# Redesigning a nanobody against 8-oxo-dGTP diphosphatase

The starting design is a 120-residue nanobody that sits against a bacterial 8-oxo-dGTP diphosphatase mainly through its CDR3 loop, with CDR1 and CDR2 alongside. Every structure and binding outcome here is predicted, and nothing is measured.

Target: MEPIKVTAAIIIKNGKVFIAQRSKDDELSGKWEFPGGKIESGETPQQCLKRELFEEFGIETKILDYFGESIFDYGNKPIHLLSYFAEHLSGELILQVHQNYKWIESGELDKIDWAAADIELAEQLKQRLTK

Starting nanobody: EVQLLESGGGEVQPGGSLRLSCAASGFTISSAIMSWYRQAPGKQREWVSEINIFGRTKYAESVKGRFTISRDNAKNTLYLQMSSLRAEDTAVYYCAKVVKLSRDNERDHWGQGTLVTVKP

Structure prediction before any mutation:
Amino acid sequence: MEPIKVTAAIIIKNGKVFIAQRSKDDELSGKWEFPGGKIESGETPQQCLKRELFEEFGIETKILDYFGESIFDYGNKPIHLLSYFAEHLSGELILQVHQNYKWIESGELDKIDWAAADIELAEQLKQRLTK
Amino acid sequence: EVQLLESGGGEVQPGGSLRLSCAASGFTISSAIMSWYRQAPGKQREWVSEINIFGRTKYAESVKGRFTISRDNAKNTLYLQMSSLRAEDTAVYYCAKVVKLSRDNERDHWGQGTLVTVKP
Repeated sequence: MEPIKVTAAIIIKNGKVFIAQRSKDDELSGKWEFPGGKIESGETPQQCLKRELFEEFGIETKILDYFGESIFDYGNKPIHLLSYFAEHLSGELILQVHQNYKWIESGELDKIDWAAADIELAEQLKQRLTK
Repeated sequence: EVQLLESGGGEVQPGGSLRLSCAASGFTISSAIMSWYRQAPGKQREWVSEINIFGRTKYAESVKGRFTISRDNAKNTLYLQMSSLRAEDTAVYYCAKVVKLSRDNERDHWGQGTLVTVKP
């Protein structure tokens, strides 16, 4: 089964990393993720991520450099996660999908109850942001 | 609140045509991925067709060339134009909206369905 291509945003503001908590209706309710979404036919990963952040949070963003990727299979649901840094340009955060959000210190990245697909990216990001 | 109301079902002879409609409320139809599914008696619900937010369409092999999914954004309505109908197309047809639950998970919000019967 071909992996589903999904984008993820790493937004850093005032030295803190944006994370979001999956919907209470989701099978992984309460787990945290780097937000994003499935790439649709007719768009690039960057276009996808900009669109998803607006749809999910009501924010305008500038998509920055590619950070990294992760492949994880939830059992017949293989996910190919493509992550980018992003900058919050405007708009007040409104939760349209997720049940909560946080801005966390980089040192906290290994203390979050992550969705399994995000664990590798969170580890990589912590290494990148701390010494 | 999201609501989907299907209509246009009925009885038709083999080889005939029908157009199903799905009136949407509580959201803008062009901003969502929309699908048609069908369920024949005693069978599992099966995917029929999909139109994404960019207007690109996909079809199940069993209906390619016979069915056309479309939408009218001004009326906030999804359509399924069915032609060359066969007995195996007899089913309750459901309109569905993809509802995002997370970055990588979603489920469908279903309408109540409309019955299509293709006479033997």

Numbering runs sequentially along each chain, rather than by an antibody scheme. CDR3 residues 100 to 107 meet a highly charged patch of the target, including acidic D25, D26, E33, E52 and D118 and basic R22, K38 and K77. The other two loops touch the target's E40, S41, E43 and R51. Each trial alters the current lead, the best design so far, and is compared with it.

## Trial 1: D104S

The binder's D104 forms a salt bridge with the target's R22, touches V6 and has a backbone hydrogen bond to K77, while lying near the like-charged E33. With serine here, the design ranks far worse and has no reliable pose. Serine is shorter and neutral, so losing the charge pair is a likely cause.

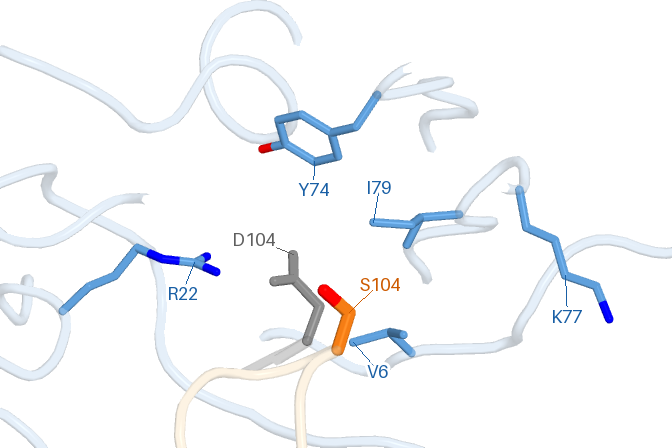
D104S beside target residues V6, R22 and K77, with the old side chain in gray, the new one in orange and the target's residues in blue. Dashes in these pictures mark polar contacts in a single prediction; the text follows the consensus of the predictions, so the two can differ.

## Trial 2: L101F, R103Y and D104T

L101 rests on the target's D25 and D26 and pairs backbones with S23. R103 lies along the target's V6, E33, P35, G36 and L81 and forms a salt bridge with D118, as D104 does with R22. Changing all three makes the design underperform heavily in silico, with its placement uncertain. Two charges disappear and two rings arrive, so no single substitution can be blamed.

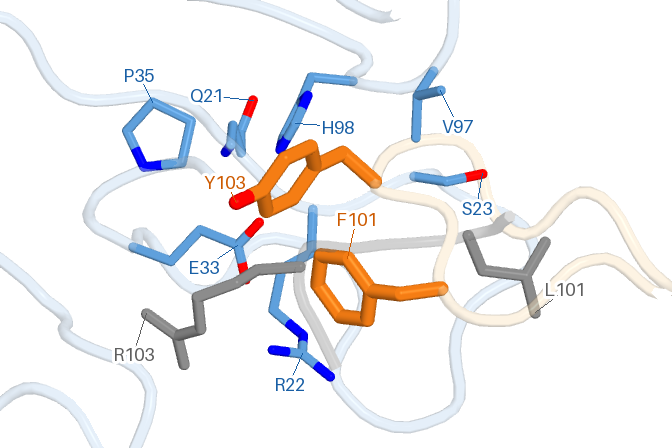
R103Y and L101F laid onto the earlier pose, near target residues R22, S23 and E33.

## Trial 3: D104F

Phenylalanine replaces the aspartate that pairs with the target's R22. This variant is expected to be a much weaker binder, and its contacts cannot be assigned. A small polar residue and a large hydrophobic one fare alike, which points to the missing carboxylate.

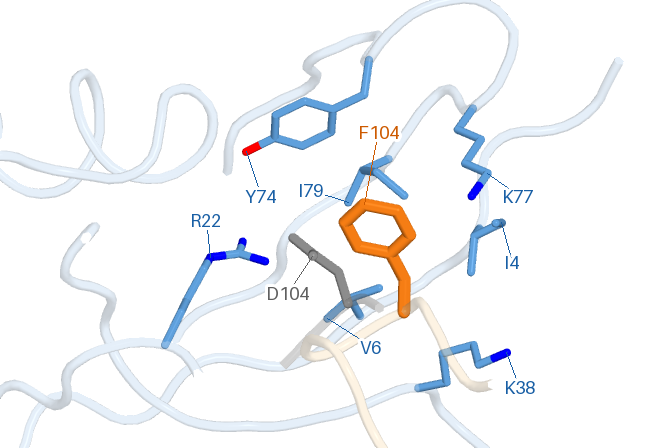
D104F among target residues V6, R22, Y74 and K77.

## Trial 4: E106D

The binder's E106 forms a salt bridge with the target's K38, and aspartate keeps that charge on a side chain one carbon shorter. The design ranks worse, without a dependable pose. Reduced reach may be responsible.

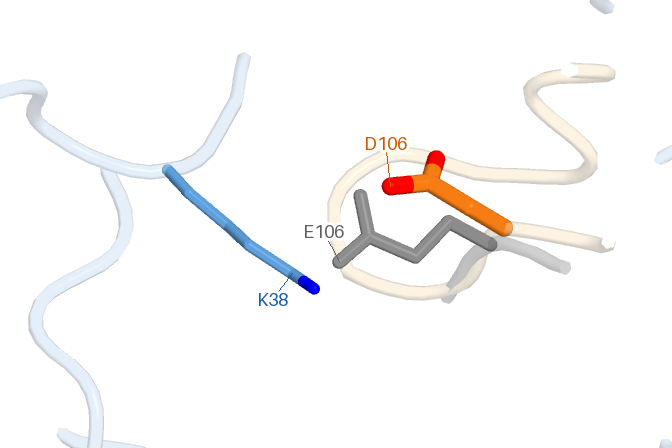
E106D next to the target's K38.

## Trial 5: N105I

N105 hydrogen-bonds to the target's D26 and K77. The isoleucine variant underperforms by a wide margin in silico and finds no convincing position. An amide can both donate and accept hydrogen bonds, which probably suits these charged neighbours better than a hydrocarbon does.

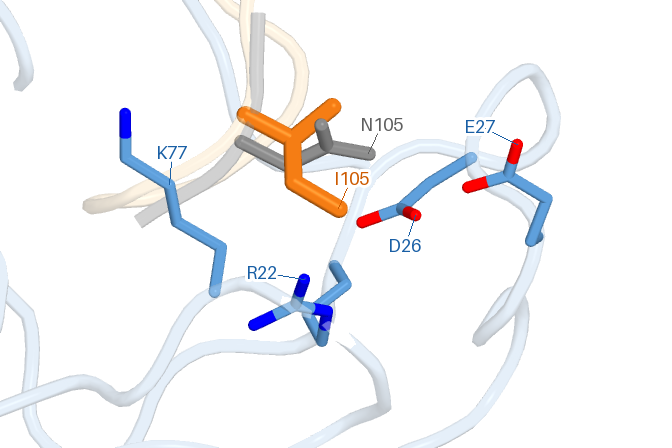
N105I with target residues D26, E27 and K77.

## Trial 6: S102I

S102 sits against the target's R22 and hydrogen-bonds to it. Isoleucine here ranks far worse, leaving the pose unresolved. The substitution removes the hydroxyl and adds branched bulk, and either could disturb the loop.

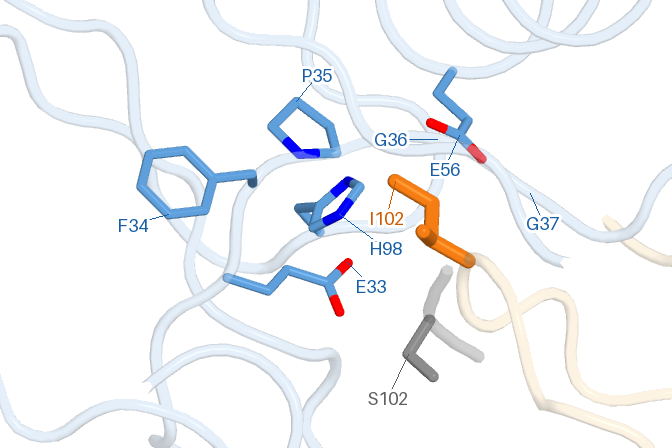
S102I with target residues E33, F34, P35 and G36.

## Trial 7: R103H

Besides pairing with the target's D118, R103 hydrogen-bonds to the backbone of F34 and brings its positive charge close to R22. The histidine variant outperforms the starting design in silico and becomes the current lead.

H103 keeps contact with the target's V6, E33, G36 and L81, and hydrogen-bonds to D118 in place of the salt bridge. Next door, D104 gains a salt bridge with the target's K77 and trades V6 for I79, while the binder's N105 loses its bond to K77. Histidine may fill the site with less repulsion from R22, though these neighbouring adjustments could also contribute.

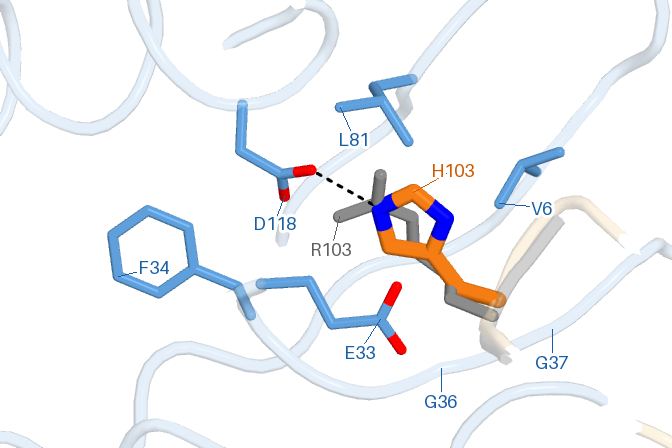
R103H among target residues V6, E33, L81 and D118.

## Trial 8: H103I

Isoleucine replaces the histidine that touches the target's V6 and L81 and hydrogen-bonds to D118. The result is expected to be a far weaker binder, with no trustworthy pose. Hydrophobic contact alone seems insufficient, or the branched shape may fit poorly.

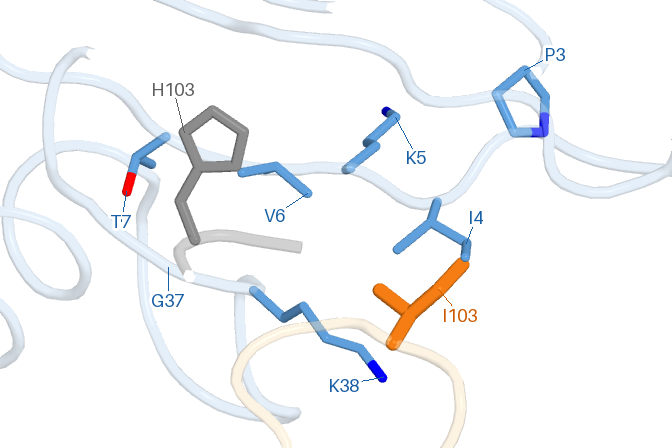
H103I laid onto the earlier pose, near target residues V6, T7 and K38.

## Trial 9: H103P, D104E and R107K

In the current lead, H103 bonds to the target's D118, D104 pairs with its R22 and K77, and R107 pairs with its D25. Together the substitutions rank far worse, and no clear pose emerges. Proline restricts the backbone and lacks an amide hydrogen, making it a suspect, but the other two also alter side-chain reach.

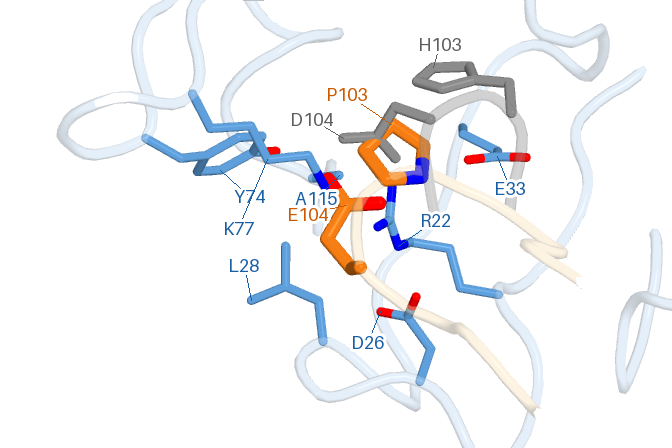
H103P and D104E laid onto the earlier pose, near target residues R22, E33 and K77.

## Trial 10: S102W

Tryptophan replaces the serine that hydrogen-bonds to the target's R22. In silico, the variant underperforms sharply and cannot be placed with confidence. Taken with S102I, this suggests the position needs a small side chain, a hydroxyl, or both.

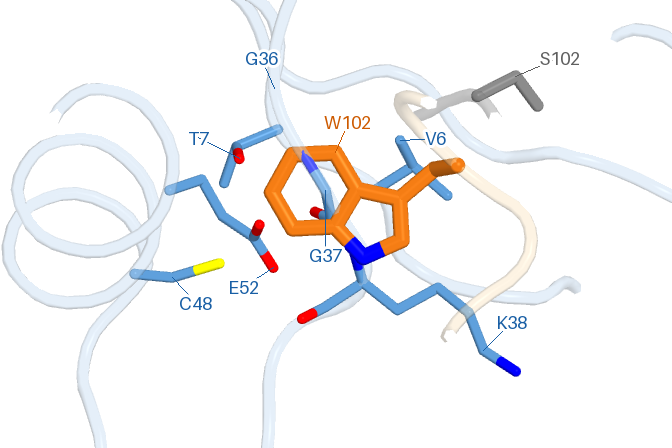
S102W laid onto the earlier pose, near target residues G36, G37 and K38.

## Trial 11: R56Q, L101D and H103N

The binder's R56 only grazes the target's S41 and G42, while L101 rests on its S23, D25 and D26, and H103 bonds to its D118. This combination is expected to be a much weaker binder, and its pose is uncertain. An aspartate beside two target aspartates could be repelled, although the trial does not isolate that effect.

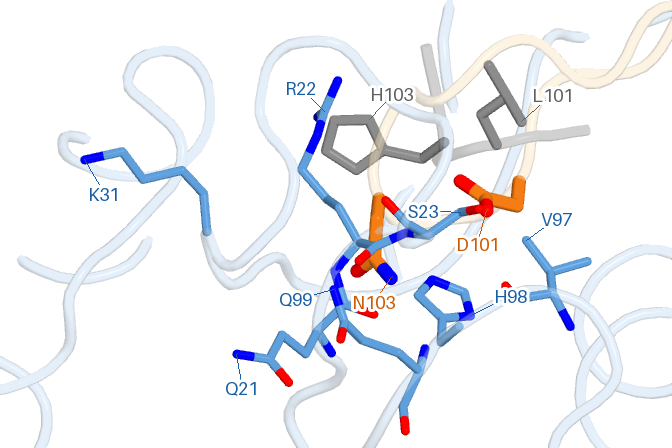
H103N and L101D laid onto the earlier pose, near target residues R22, S23 and V97.

## Trial 12: K58S, H103K and E106R

The binder's K58 has no consistent target contact, H103 bonds to the target's D118, and E106 pairs with its K38. The triple variant ranks far better and becomes the current lead.

The pose shifts. K103 forms salt bridges with the target's E33 and D118, R106 pairs with its E40, and S58 brushes its R51. The binder's I33 moves from the target's E40 to E55, and framework residue Y37 now hydrogen-bonds to E40. Meanwhile, the binder's I53 leaves the target's R51, and R107 loses its salt bridge with D25. Better charge matching in the new pose plausibly helps, but the credit belongs to the three substitutions together.

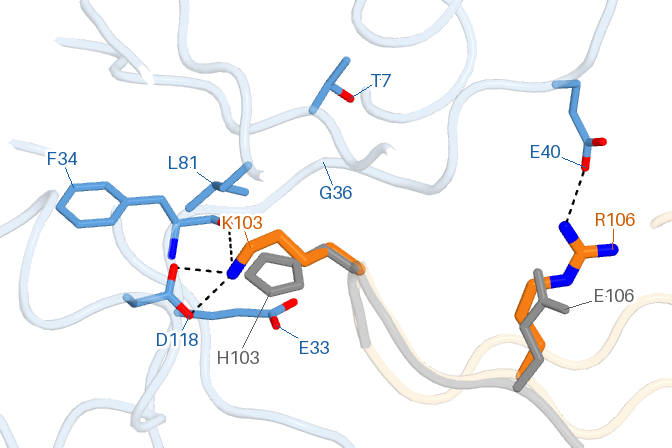
H103K and E106R with target residues E33, E40 and D118.

## Trial 13: I53Y

In the shifted pose, the binder's I53 rests on the target's Q96. With tyrosine here, the design outperforms the current lead in silico and replaces it.

Y53 touches the same glutamine. Elsewhere, the binder's W47 and E50 gain contact with the target's R51, and K100 gains a salt bridge with the target's E56. The broader ring may help seat the nanobody, though the local contact alone does not explain the gain.

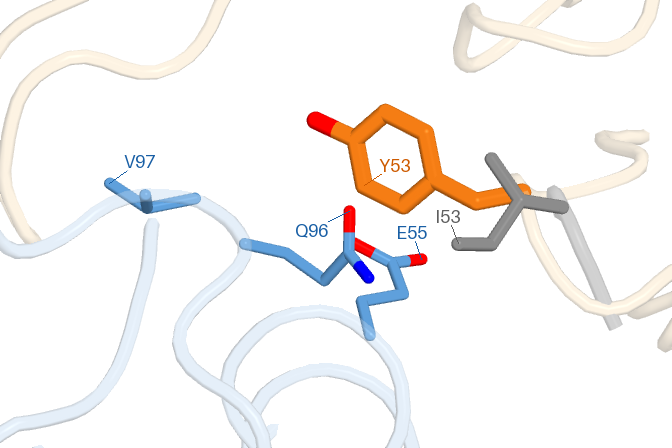
I53Y beside target residues E55, Q96 and V97.

## Trial 14: N52K, K103N and N105R

The binder's N52 touches the target's E55, K103 pairs with its E33 and D118, and N105 now hydrogen-bonds to its D26 and E27. Substituting all three ranks far worse, with no reliable pose. Losing the K103 salt bridges may matter, as may crowding by the two longer side chains. Placing positive charges near acids is evidently no guarantee.

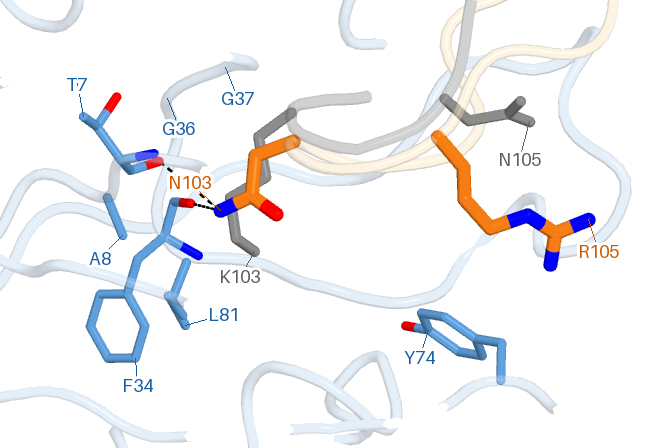
K103N and N105R with target residues F34, G36, Y74 and L81.

## Trial 15: I33L and K103H

The binder's I33 makes only glancing contact with the target's E55, while K103 pairs with the target's E33 and D118 but lies near R22. The double variant is expected to be a stronger binder, and both substitutions are kept.

L33 now rests against E55, and H103 restores the hydrogen bond to D118. The lysine's salt bridges disappear, as does the one between K100 and the target's E56. Closer packing and less repulsion from R22 may outweigh those losses, but their contributions cannot be separated.

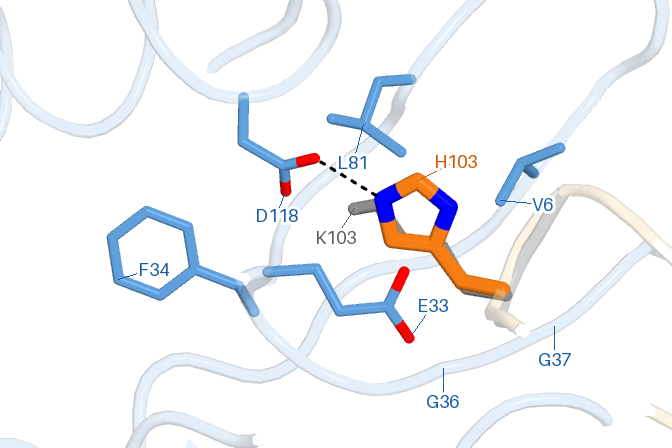
K103H among target residues V6, E33, L81 and D118.

## The final design: I33L, I53Y, K58S, R103H and E106R

The design from trial 15 is the best overall. It ranks far better than the start and has a confidently predicted interface.

Final nanobody: EVQLLESGGGEVQPGGSLRLSCAASGFTISSALMSWYRQAPGKQREWVSEINYFGRTSYAESVKGRFTISRDNAKNTLYLQMSSLRAEDTAVYYCAKVVKLSHDNRRDHWGQGTLVTVKP

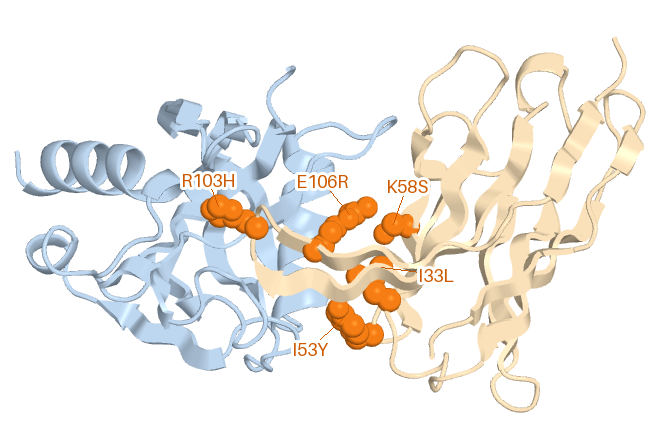
The final complex, with the target in pale blue, the binder in pale orange and side chains that differ from the start as orange spheres.

## What this target wants from a binder

The predictions favor a closely fitted, polar CDR3. Serine at 102 and aspartate at 104 engage the target's R22, asparagine at 105 bonds to its D26 and E27, and leucine at 101 lies against its S23, D25 and D26. Position 103 favors a side chain that can both touch the target's V6 and L81 and make a polar contact with D118. Histidine ranks better than arginine in a direct comparison, and lysine also fits.

Around that core, the favored pose sets the binder's K100 against the target's E52 and E55, and R106 against its E40. Leucine at 33 meets the target's E55, while the binder's aromatic Y53 and F54 cover Q96. Framework residues Y37 and W47 extend the interface around the target's E40, although several of these supporting positions are never varied.

The predictions disfavor removing the carboxylate at 104, adding bulk at 102, or putting a purely hydrophobic residue such as isoleucine at 103 or 105.